Nanobody design against the Bragavirus superinfection exclusion protein

Target sequence, possibly a single domain of the protein: MIKVKILCDGRFTSLEGIQFPIEVYATPDCDNSACINVAQSQFIKLKGFDKSASTDSYYFTPREFSVIEE

Starting nanobody (VHH) sequence: QVKLQQSGGGLVQPGGSLRLSCAASESVSDRVIYGWYRQAPGNQRELVATIFFGDYADYADSVKGRFTISRDNAKNTVYLQMNNLEPGDTAVYYCNLRDRSEGQPVPRYWGQGTQVTVSS

Predicted complex (target, then binder):
């Protein structure tokens, strides 16, 4: 996994109440490594997360995040 | 279920041009991401070009300046314009569609493949 800064809600209804940016761990997508997948577990404890509209994984494109070098 | 139908491949001389098309069988959302991939015999499939929503595109270094990805949302179709073709561009080309919507897993769809052969 890689550490990233998520910059926006990606138009995911379950993330609309979260204050961005946030730092999470993500996995590069297996078909297009410029994109990432973020598990629901990264968001579930955050203030503003809407569990009723949630999904198991969140797909983000390059303009929606930045990579954090550790 | 969305199906992707590819067309436009063939045999061309070095320096020539081809345009590949990939049409979705039904309307897709405005949050669709299209990709073109290619696979030559004995090689792994490689990403060639991606077009994201907001119509910005990214390319593999090997094709920058020669290939252009574009789309026509009214036709649910993605294109790959390939100019100044080289023998190293010989491969089967696959289109890919990824519809970014809530729901898991995010749906992915692949075209059937189109042969491109660059040879004198």
């Amino acid at each position: 996994m890689i550490k990233v800064k998520i910059l926006c809600d990606g138009r995911f209804t379950s993330l609309e109440g979260i204050q961005f940016p946030i730092e999470v761990y993500a996995t590069p997508d297996c078909d297009n490594s410029a994109c990432i997948n973020v598990a629901q577990s990264q968001f579930i404890k955050l203030k503003g997360f809407d569990k009723s509209a949630s999904t198991d994984s969140y797909y983000f494109t390059p303009r929606e995040f930045s990579v954090i070098e550790e | 279920q969305v199906k992707l139908q590819q067309s436009g491949g063939g045999l061309v001389q070095p320096g020539g041009s081809l345009r590949l098309s990939c049409a979705a069988s039904e309307s897709v959302s405005d949050r669709v991401i299209y990709g073109w991939y290619r696979q030559a015999p004995g090689n792994q499939r490689e990403l060639v070009a991606t077009i994201f929503f907001g119509d910005y595109a990214d390319y593999a270094d090997s094709v920058k300046g020669r290939f252009t990805i574009s789309r026509d949302n009214a036709k649910n179709t993605v294109y790959l314009q390939m100019n100044n073709l080289e023998p190293g561009d010989t491969a089967v080309y696959y289109c890919n569609l990824r519809d970014r919507s809530e729901g898991q897993p995010v749906p992915r769809y692949w075209g059937q493949g189109t042969q491109v052969t660059v040879s004198s």

The site combined target loops (Gly10 to Phe12, Asp29 to Asn32, Cys35, Ser54 to Asp56, Thr61), strand residues including Tyr59, and helical stretches at Thr13 to Ser14 and Pro62 to Glu64. The binder met it with all three CDRs and part of its framework. Both chains are numbered sequentially, without an antibody numbering scheme.

All structures and shifts in binding were computed, and none was measured. Each step altered the best design so far, called the template, and was compared with it.

Step 1. Tyr56Phe, in CDR2, left predicted binding about the same. The tyrosine had packed against target Arg63, and the phenylalanine lay against both Arg63 and Pro62. In CDR3, Val106 gained contact with target Tyr59, while Glu102 lost its hydrogen bonds to target Ser14. The tyrosine hydroxyl seemed dispensable, but removing it brought no advantage, so the starting design remained the template.

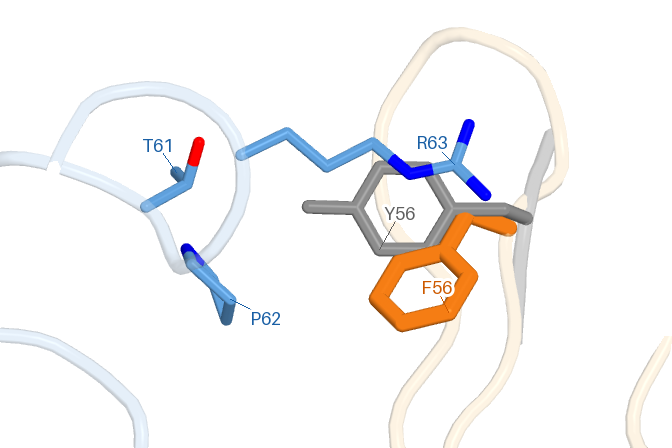
Tyr56Phe beside target Thr61, Pro62 and Arg63, with the old side chain gray, the new one orange and target residues blue. Dashes in these pictures mark polar contacts in a single prediction; the text counts only contacts that most of the models share.

Step 2. Arg100Tyr, in CDR3, was predicted to weaken binding greatly and was dropped. The arginine had hydrogen-bonded to the target backbone at Gly10 and Tyr59, packed against Gly10, Phe12 and Tyr59, and formed a salt bridge with Glu64. The variant could not be placed reliably on the target. A rigid, neutral ring was probably a poor substitute for a flexible chain whose positive tip could reach both backbone oxygens and a carboxylate.

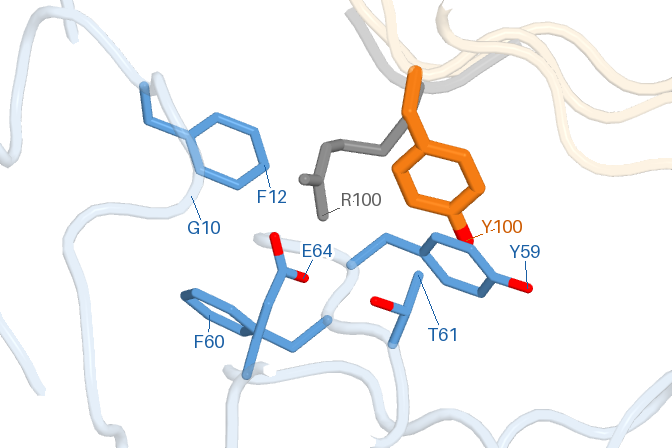
Arg100Tyr laid onto the earlier design's pose, with target Gly10, Phe12, Tyr59 and Glu64.

Step 3. With Tyr56Gly, predicted affinity decreased, and the template was unchanged. Where the ring had rested on target Arg63, glycine made only a glancing contact. Binder Glu102 also lost its hydrogen bond to the backbone of target Ser14. Removing the side chain likely gave up useful packing against the arginine.

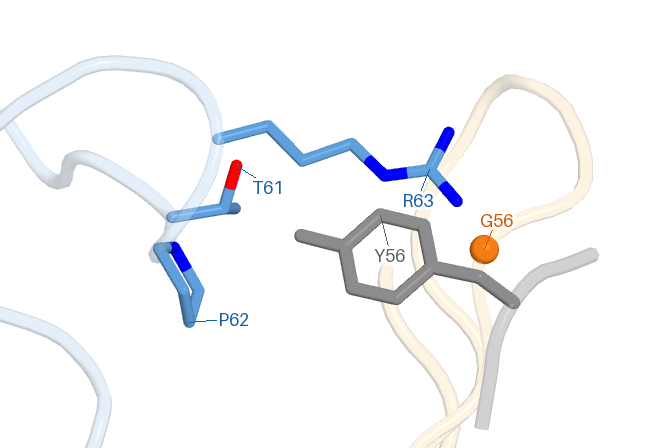
Tyr56Gly near target Thr61, Pro62 and Arg63.

Step 4. Ile33Val in CDR1, Tyr56Asp and Arg100Lys together came out behind in the prediction and were discarded. The shorter valine held on to target Tyr59 but no longer reached Thr61. The aspartate kept contact with target Arg63 and added a salt bridge to it. The lysine preserved the arginine's backbone hydrogen bonds and its bridge to target Glu64, but lost the packing on Gly10. Elsewhere, binder Glu102 gained a hydrogen bond to target Thr55 and stopped packing on Thr13, and binder Gln104 reached target Ser54. This step alone could not assign the decline to any one change.

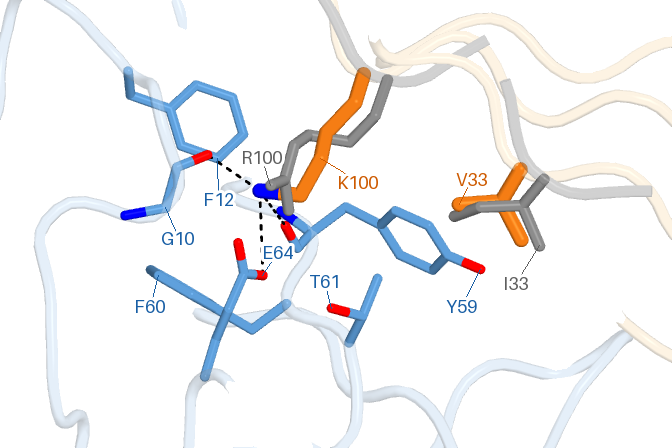
Arg100Lys and Ile33Val with target Gly10, Phe12, Tyr59, Thr61 and Glu64.

Step 5. Arg31Phe in CDR1, Tyr56Asp and Arg108Ser in CDR3 were computed to be unfavorable as a set, and none was kept. Binder Arg31 had packed against target Arg11, putting two positive charges close together, and phenylalanine retained the packing without the repulsion. The new aspartate again paired with target Arg63. At binder position 108, packing and a salt bridge with target Asp31 gave way to a hydrogen bond. Binder Val106 picked up target Tyr59, and binder Glu102 lost a hydrogen bond to target Ser14. Any benefit from relieving the repulsion may have been masked by the other changes.

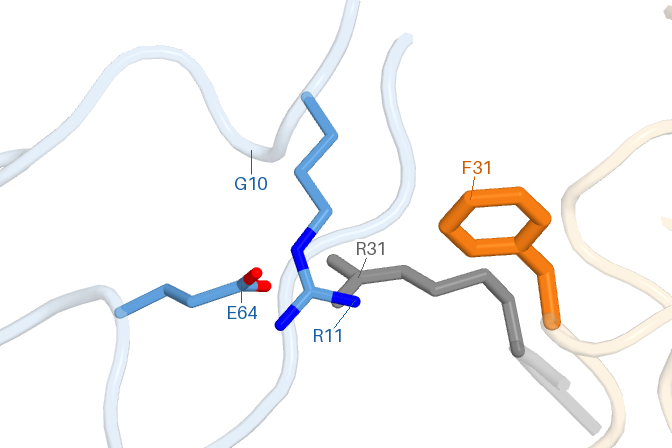
Arg31Phe beside target Gly10, Arg11 and Glu64.

Step 6. Gly103Tyr, in CDR3, made no clear difference to predicted affinity and was not adopted. The glycine had only brushed target Thr55, and the tyrosine found no consistent partner. This part of the loop appeared to have room for a large side chain but little for it to grip.

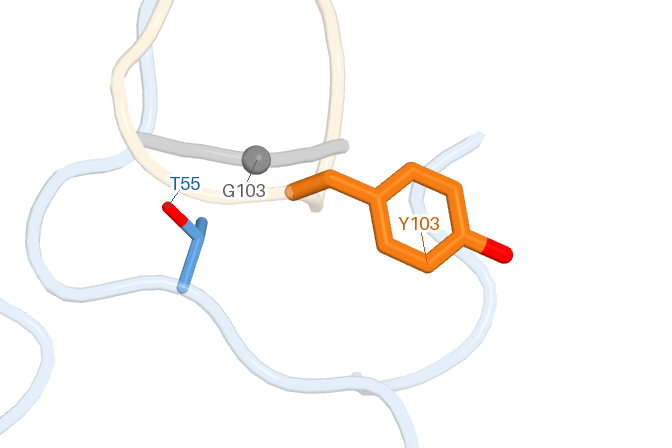
Gly103Tyr with target Thr55.

Step 7. After Thr50Asn, in CDR2, predicted binding was weaker, so threonine stayed. Its side chain had formed a hydrogen bond with target Asn32, whereas the variant gave no dependable pose. Asparagine can also make hydrogen bonds, so the reach and shape of threonine may have mattered as much as its polarity.

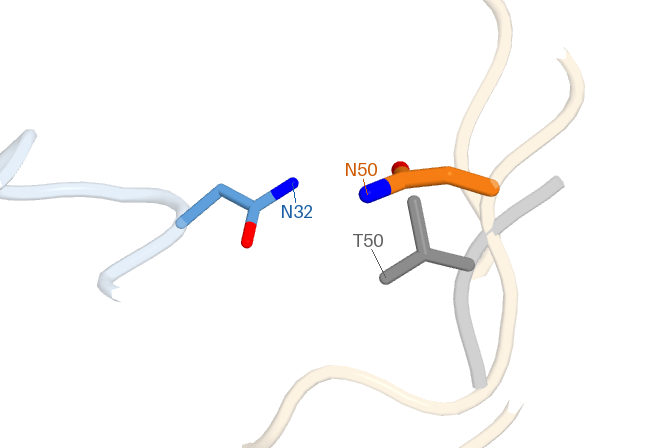
Thr50Asn with target Asn32.

Step 8. Tyr56Thr came out behind the template in the prediction and was set aside. Threonine still packed against target Arg63, so no lost partner explained the result. A small branched side chain presumably covered less of the arginine than a flat ring did.

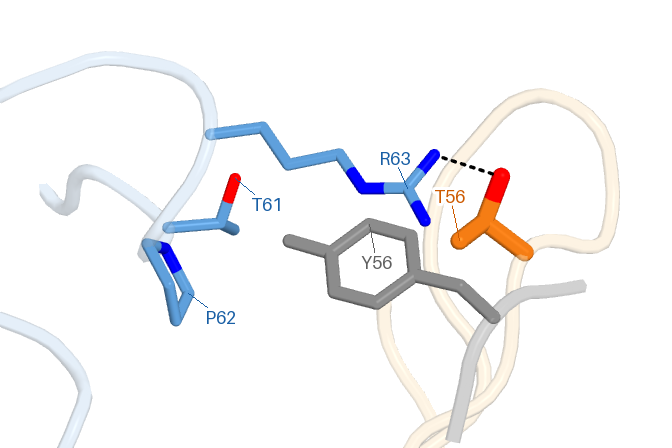
Tyr56Thr near target Thr61, Pro62 and Arg63.

Step 9. Asp30Trp in CDR1, with Glu102Gln and Arg108Lys in CDR3, was predicted to bind about as well as the template, which stayed in place. Tryptophan replaced a salt bridge to target Arg11 with packing on the same residue. Glu102 had packed on target Phe12 and Thr13 and hydrogen-bonded to Thr13 and Ser14, but glutamine held none of these contacts steadily. Lysine kept the salt bridge to target Asp31. Either the lost contacts were worth little, or gains and losses among the changes cancelled.

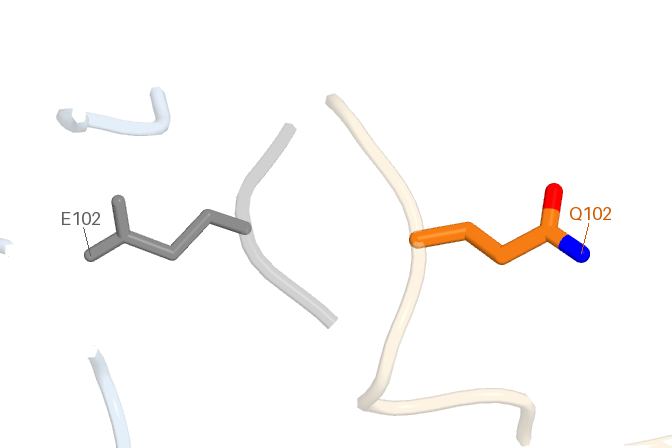
Glu102Gln with the old binder laid onto the new pose and no target residue near enough to draw.

Step 10. Predicted affinity decreased with Tyr56Leu, and the change was rejected. Like tyrosine, leucine packed against target Arg63. Set beside the neutral result for phenylalanine, this suggested that hydrophobic bulk was not enough. An aromatic face, which can lie along an arginine and interact with its positive charge, seemed the better match.

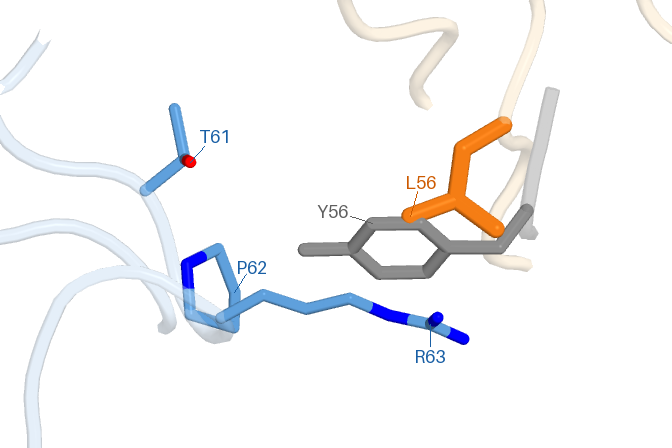
Tyr56Leu near target Thr61, Pro62 and Arg63.

Step 11. Arg98Lys, in CDR3, was predicted to strengthen binding and became the new template. The arginine had formed a salt bridge with target Asp29 and packed on Tyr59. Lysine kept the Tyr59 contact but switched its salt bridge to target Asp31, against which it also packed. Binder Val106 settled against target Tyr59 as well. The charge was unchanged, so the slimmer side chain may simply have fitted better between the acidic loop and the tyrosine.

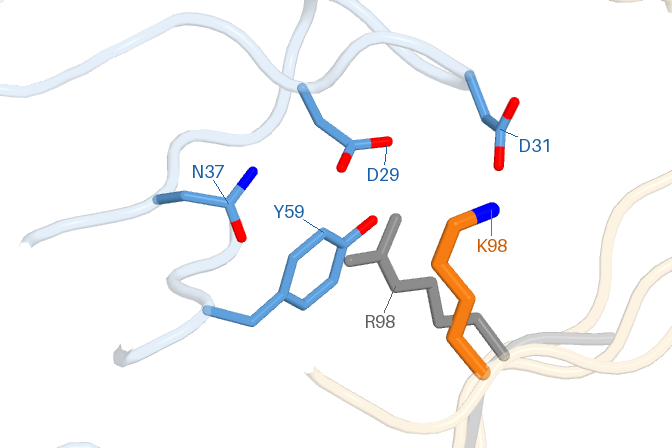
Arg98Lys among target Asp29, Asp31, Asn37 and Tyr59.

Step 12. Arg100Lys, made alone on the new template, was computed to be unfavorable and was not retained. Lysine reproduced the hydrogen bonds to the backbone of target Gly10 and Tyr59, the packing on Phe12 and Tyr59, and the salt bridge to Glu64. It lost the packing on Gly10. Farther away, target Asp31 lost its salt bridge with binder Lys98 and its contact with framework Trp110. In this version of CDR3, the swap appeared to loosen contacts beyond its own site.

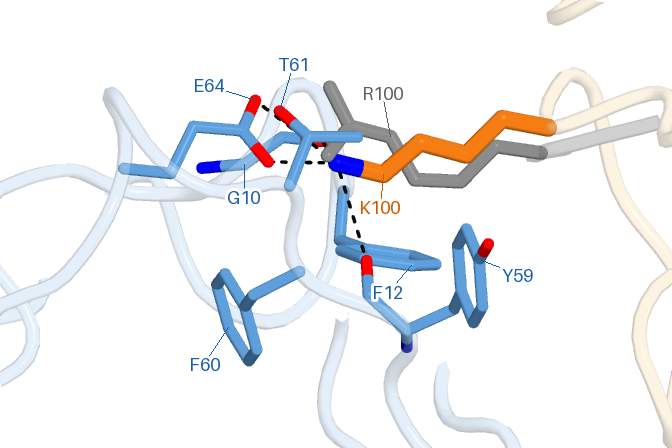
Arg100Lys with target Gly10, Phe12, Tyr59 and Glu64.

Step 13. Arg100Lys combined with Pro105Gly and Pro107Leu, all in CDR3, came out ahead in the prediction, and all three entered the template. Lys100 made the same contacts as in step 12. Neither proline had touched the target consistently, nor did the new leucine, while Gly105 just grazed target Phe12, Thr55, Ser57 and Tyr59. Binder Ile33 lost its packing on target Tyr59, and binder Phe53 its packing on target Thr61. The contacts did not explain the gain. Since the lysine alone had been unfavorable in the prediction, one or both proline replacements evidently made the difference, perhaps by freeing the loop backbone to settle differently.

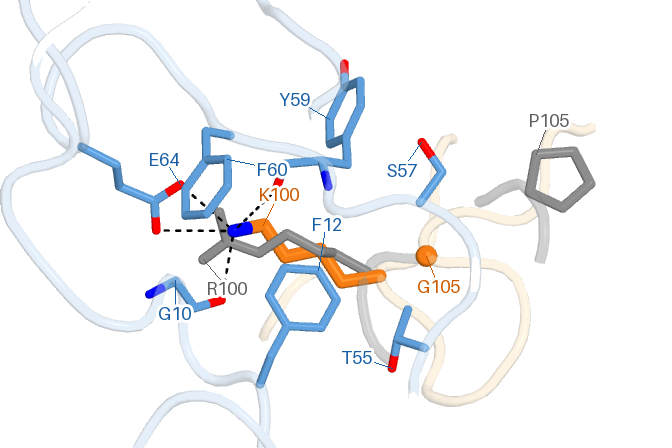
Arg100Lys and Pro105Gly with target Gly10, Phe12, Thr55, Ser57, Tyr59 and Glu64.

Step 14. With Ser101Asp, in CDR3, predicted affinity increased, and the change was carried into the template. Serine and aspartate each made only marginal contact with target Phe12 and Thr55, so no new interaction accounted for the result. An effect on the loop's shape or charge balance was possible.

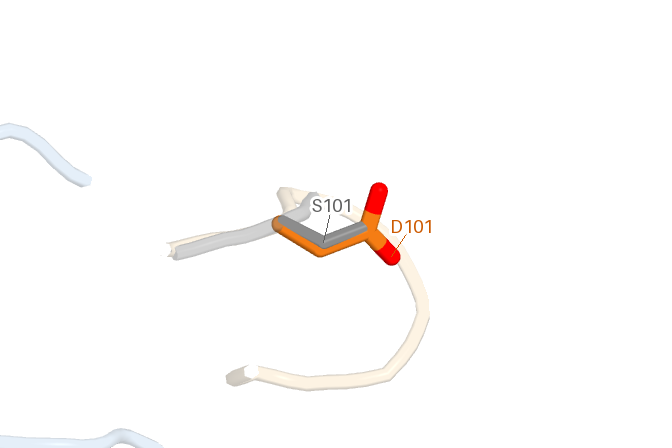
Ser101Asp, with no target residue close enough to be drawn.

Step 15. Phe52Tyr in CDR2, Asp101Ser and Arg108Ser were together predicted to weaken binding, and the template was kept. Tyrosine preserved the packing on target Cys35, Thr61 and Pro62 and added a hydrogen bond to Asn32, while binder Thr50 lost its own bond to that residue. Serine at position 101 reversed step 14 and had no stable contact. Arg108 had by now been bridging both target Asp29 and Asp31, whereas serine scarcely reached Asp31. Elsewhere, binder Arg31 gained a hydrogen bond to the backbone of target Arg11, binder Phe53 regained target Thr61, and the backbone of binder Glu102 lost a bond to target Thr55. The missing salt bridges and the reversal were plausible causes, but this step did not separate them.

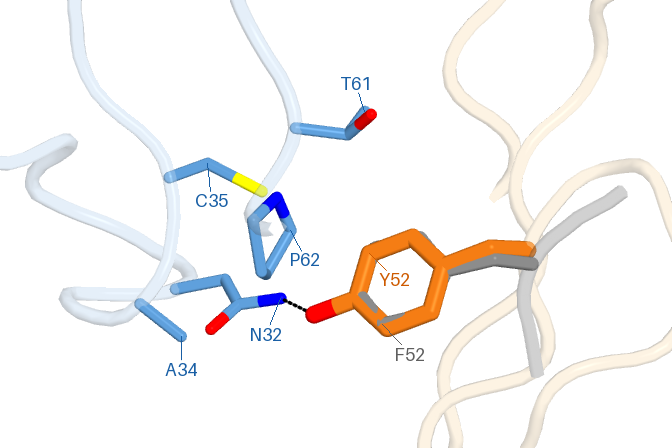
Phe52Tyr with target Asn32, Cys35, Thr61 and Pro62.

Step 16. When Tyr56Asp was made by itself, predicted binding was weaker, and tyrosine was retained. The aspartate formed a salt bridge with target Arg63 but gave up the ring's packing. A charge pair, which must compete with water, apparently did not repay that loss. The same change may have contributed to the declines in steps 4 and 5.

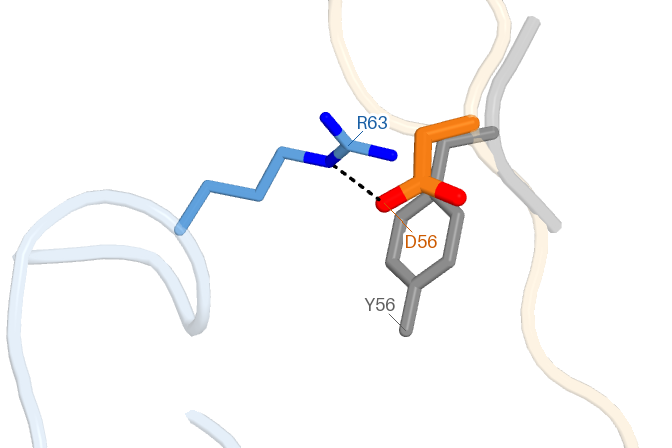
Tyr56Asp with target Arg63.

The best design overall was the template from step 14, carrying Arg98Lys, Arg100Lys, Ser101Asp, Pro105Gly and Pro107Leu, all in CDR3. Its predicted binding was far stronger than that of the starting design, and its interface was modelled with confidence.

Final sequence: QVKLQQSGGGLVQPGGSLRLSCAASESVSDRVIYGWYRQAPGNQRELVATIFFGDYADYADSVKGRFTISRDNAKNTVYLQMNNLEPGDTAVYYCNLKDKDEGQGVLRYWGQGTQVTVSS

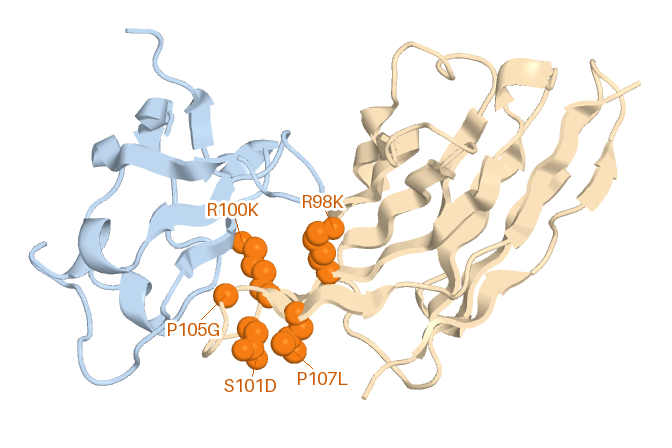
The whole final complex, with the target pale blue, the binder pale orange and the side chains that differ from the start shown as orange spheres.

The predictions favored positive side chains facing the target's acidic residues. Binder position 100 called for a long, positive chain that reached target Glu64 and the backbone of Gly10 and Tyr59. Arginine was preferred there while the CDR3 prolines remained, and lysine served once they were replaced. Lysine was favored over arginine at binder position 98, where it joined Arg108 and framework Arg45 in salt bridges to target Asp31. Arg108 also bridged to target Asp29, and framework Tyr37 and Trp110 packed around target Asp31.

In CDR2, the predictions favored an aromatic ring at position 56 against target Arg63 and threonine at position 50 for target Asn32. Binder Phe52 and Ile33 supplied hydrophobic packing around target Thr61, although neither was varied alone. Away from the main contacts, aspartate at binder position 101 and the paired replacement of Pro105 and Pro107 were computed to help, for reasons the contacts left open.

The choices to avoid, according to the predictions, were tyrosine at binder position 100, asparagine at 50, and glycine, threonine, leucine or aspartate at 56. Serine at 108 was also suspect, since it gave up the charge pairing with the acidic loop and appeared only in combinations predicted to weaken binding.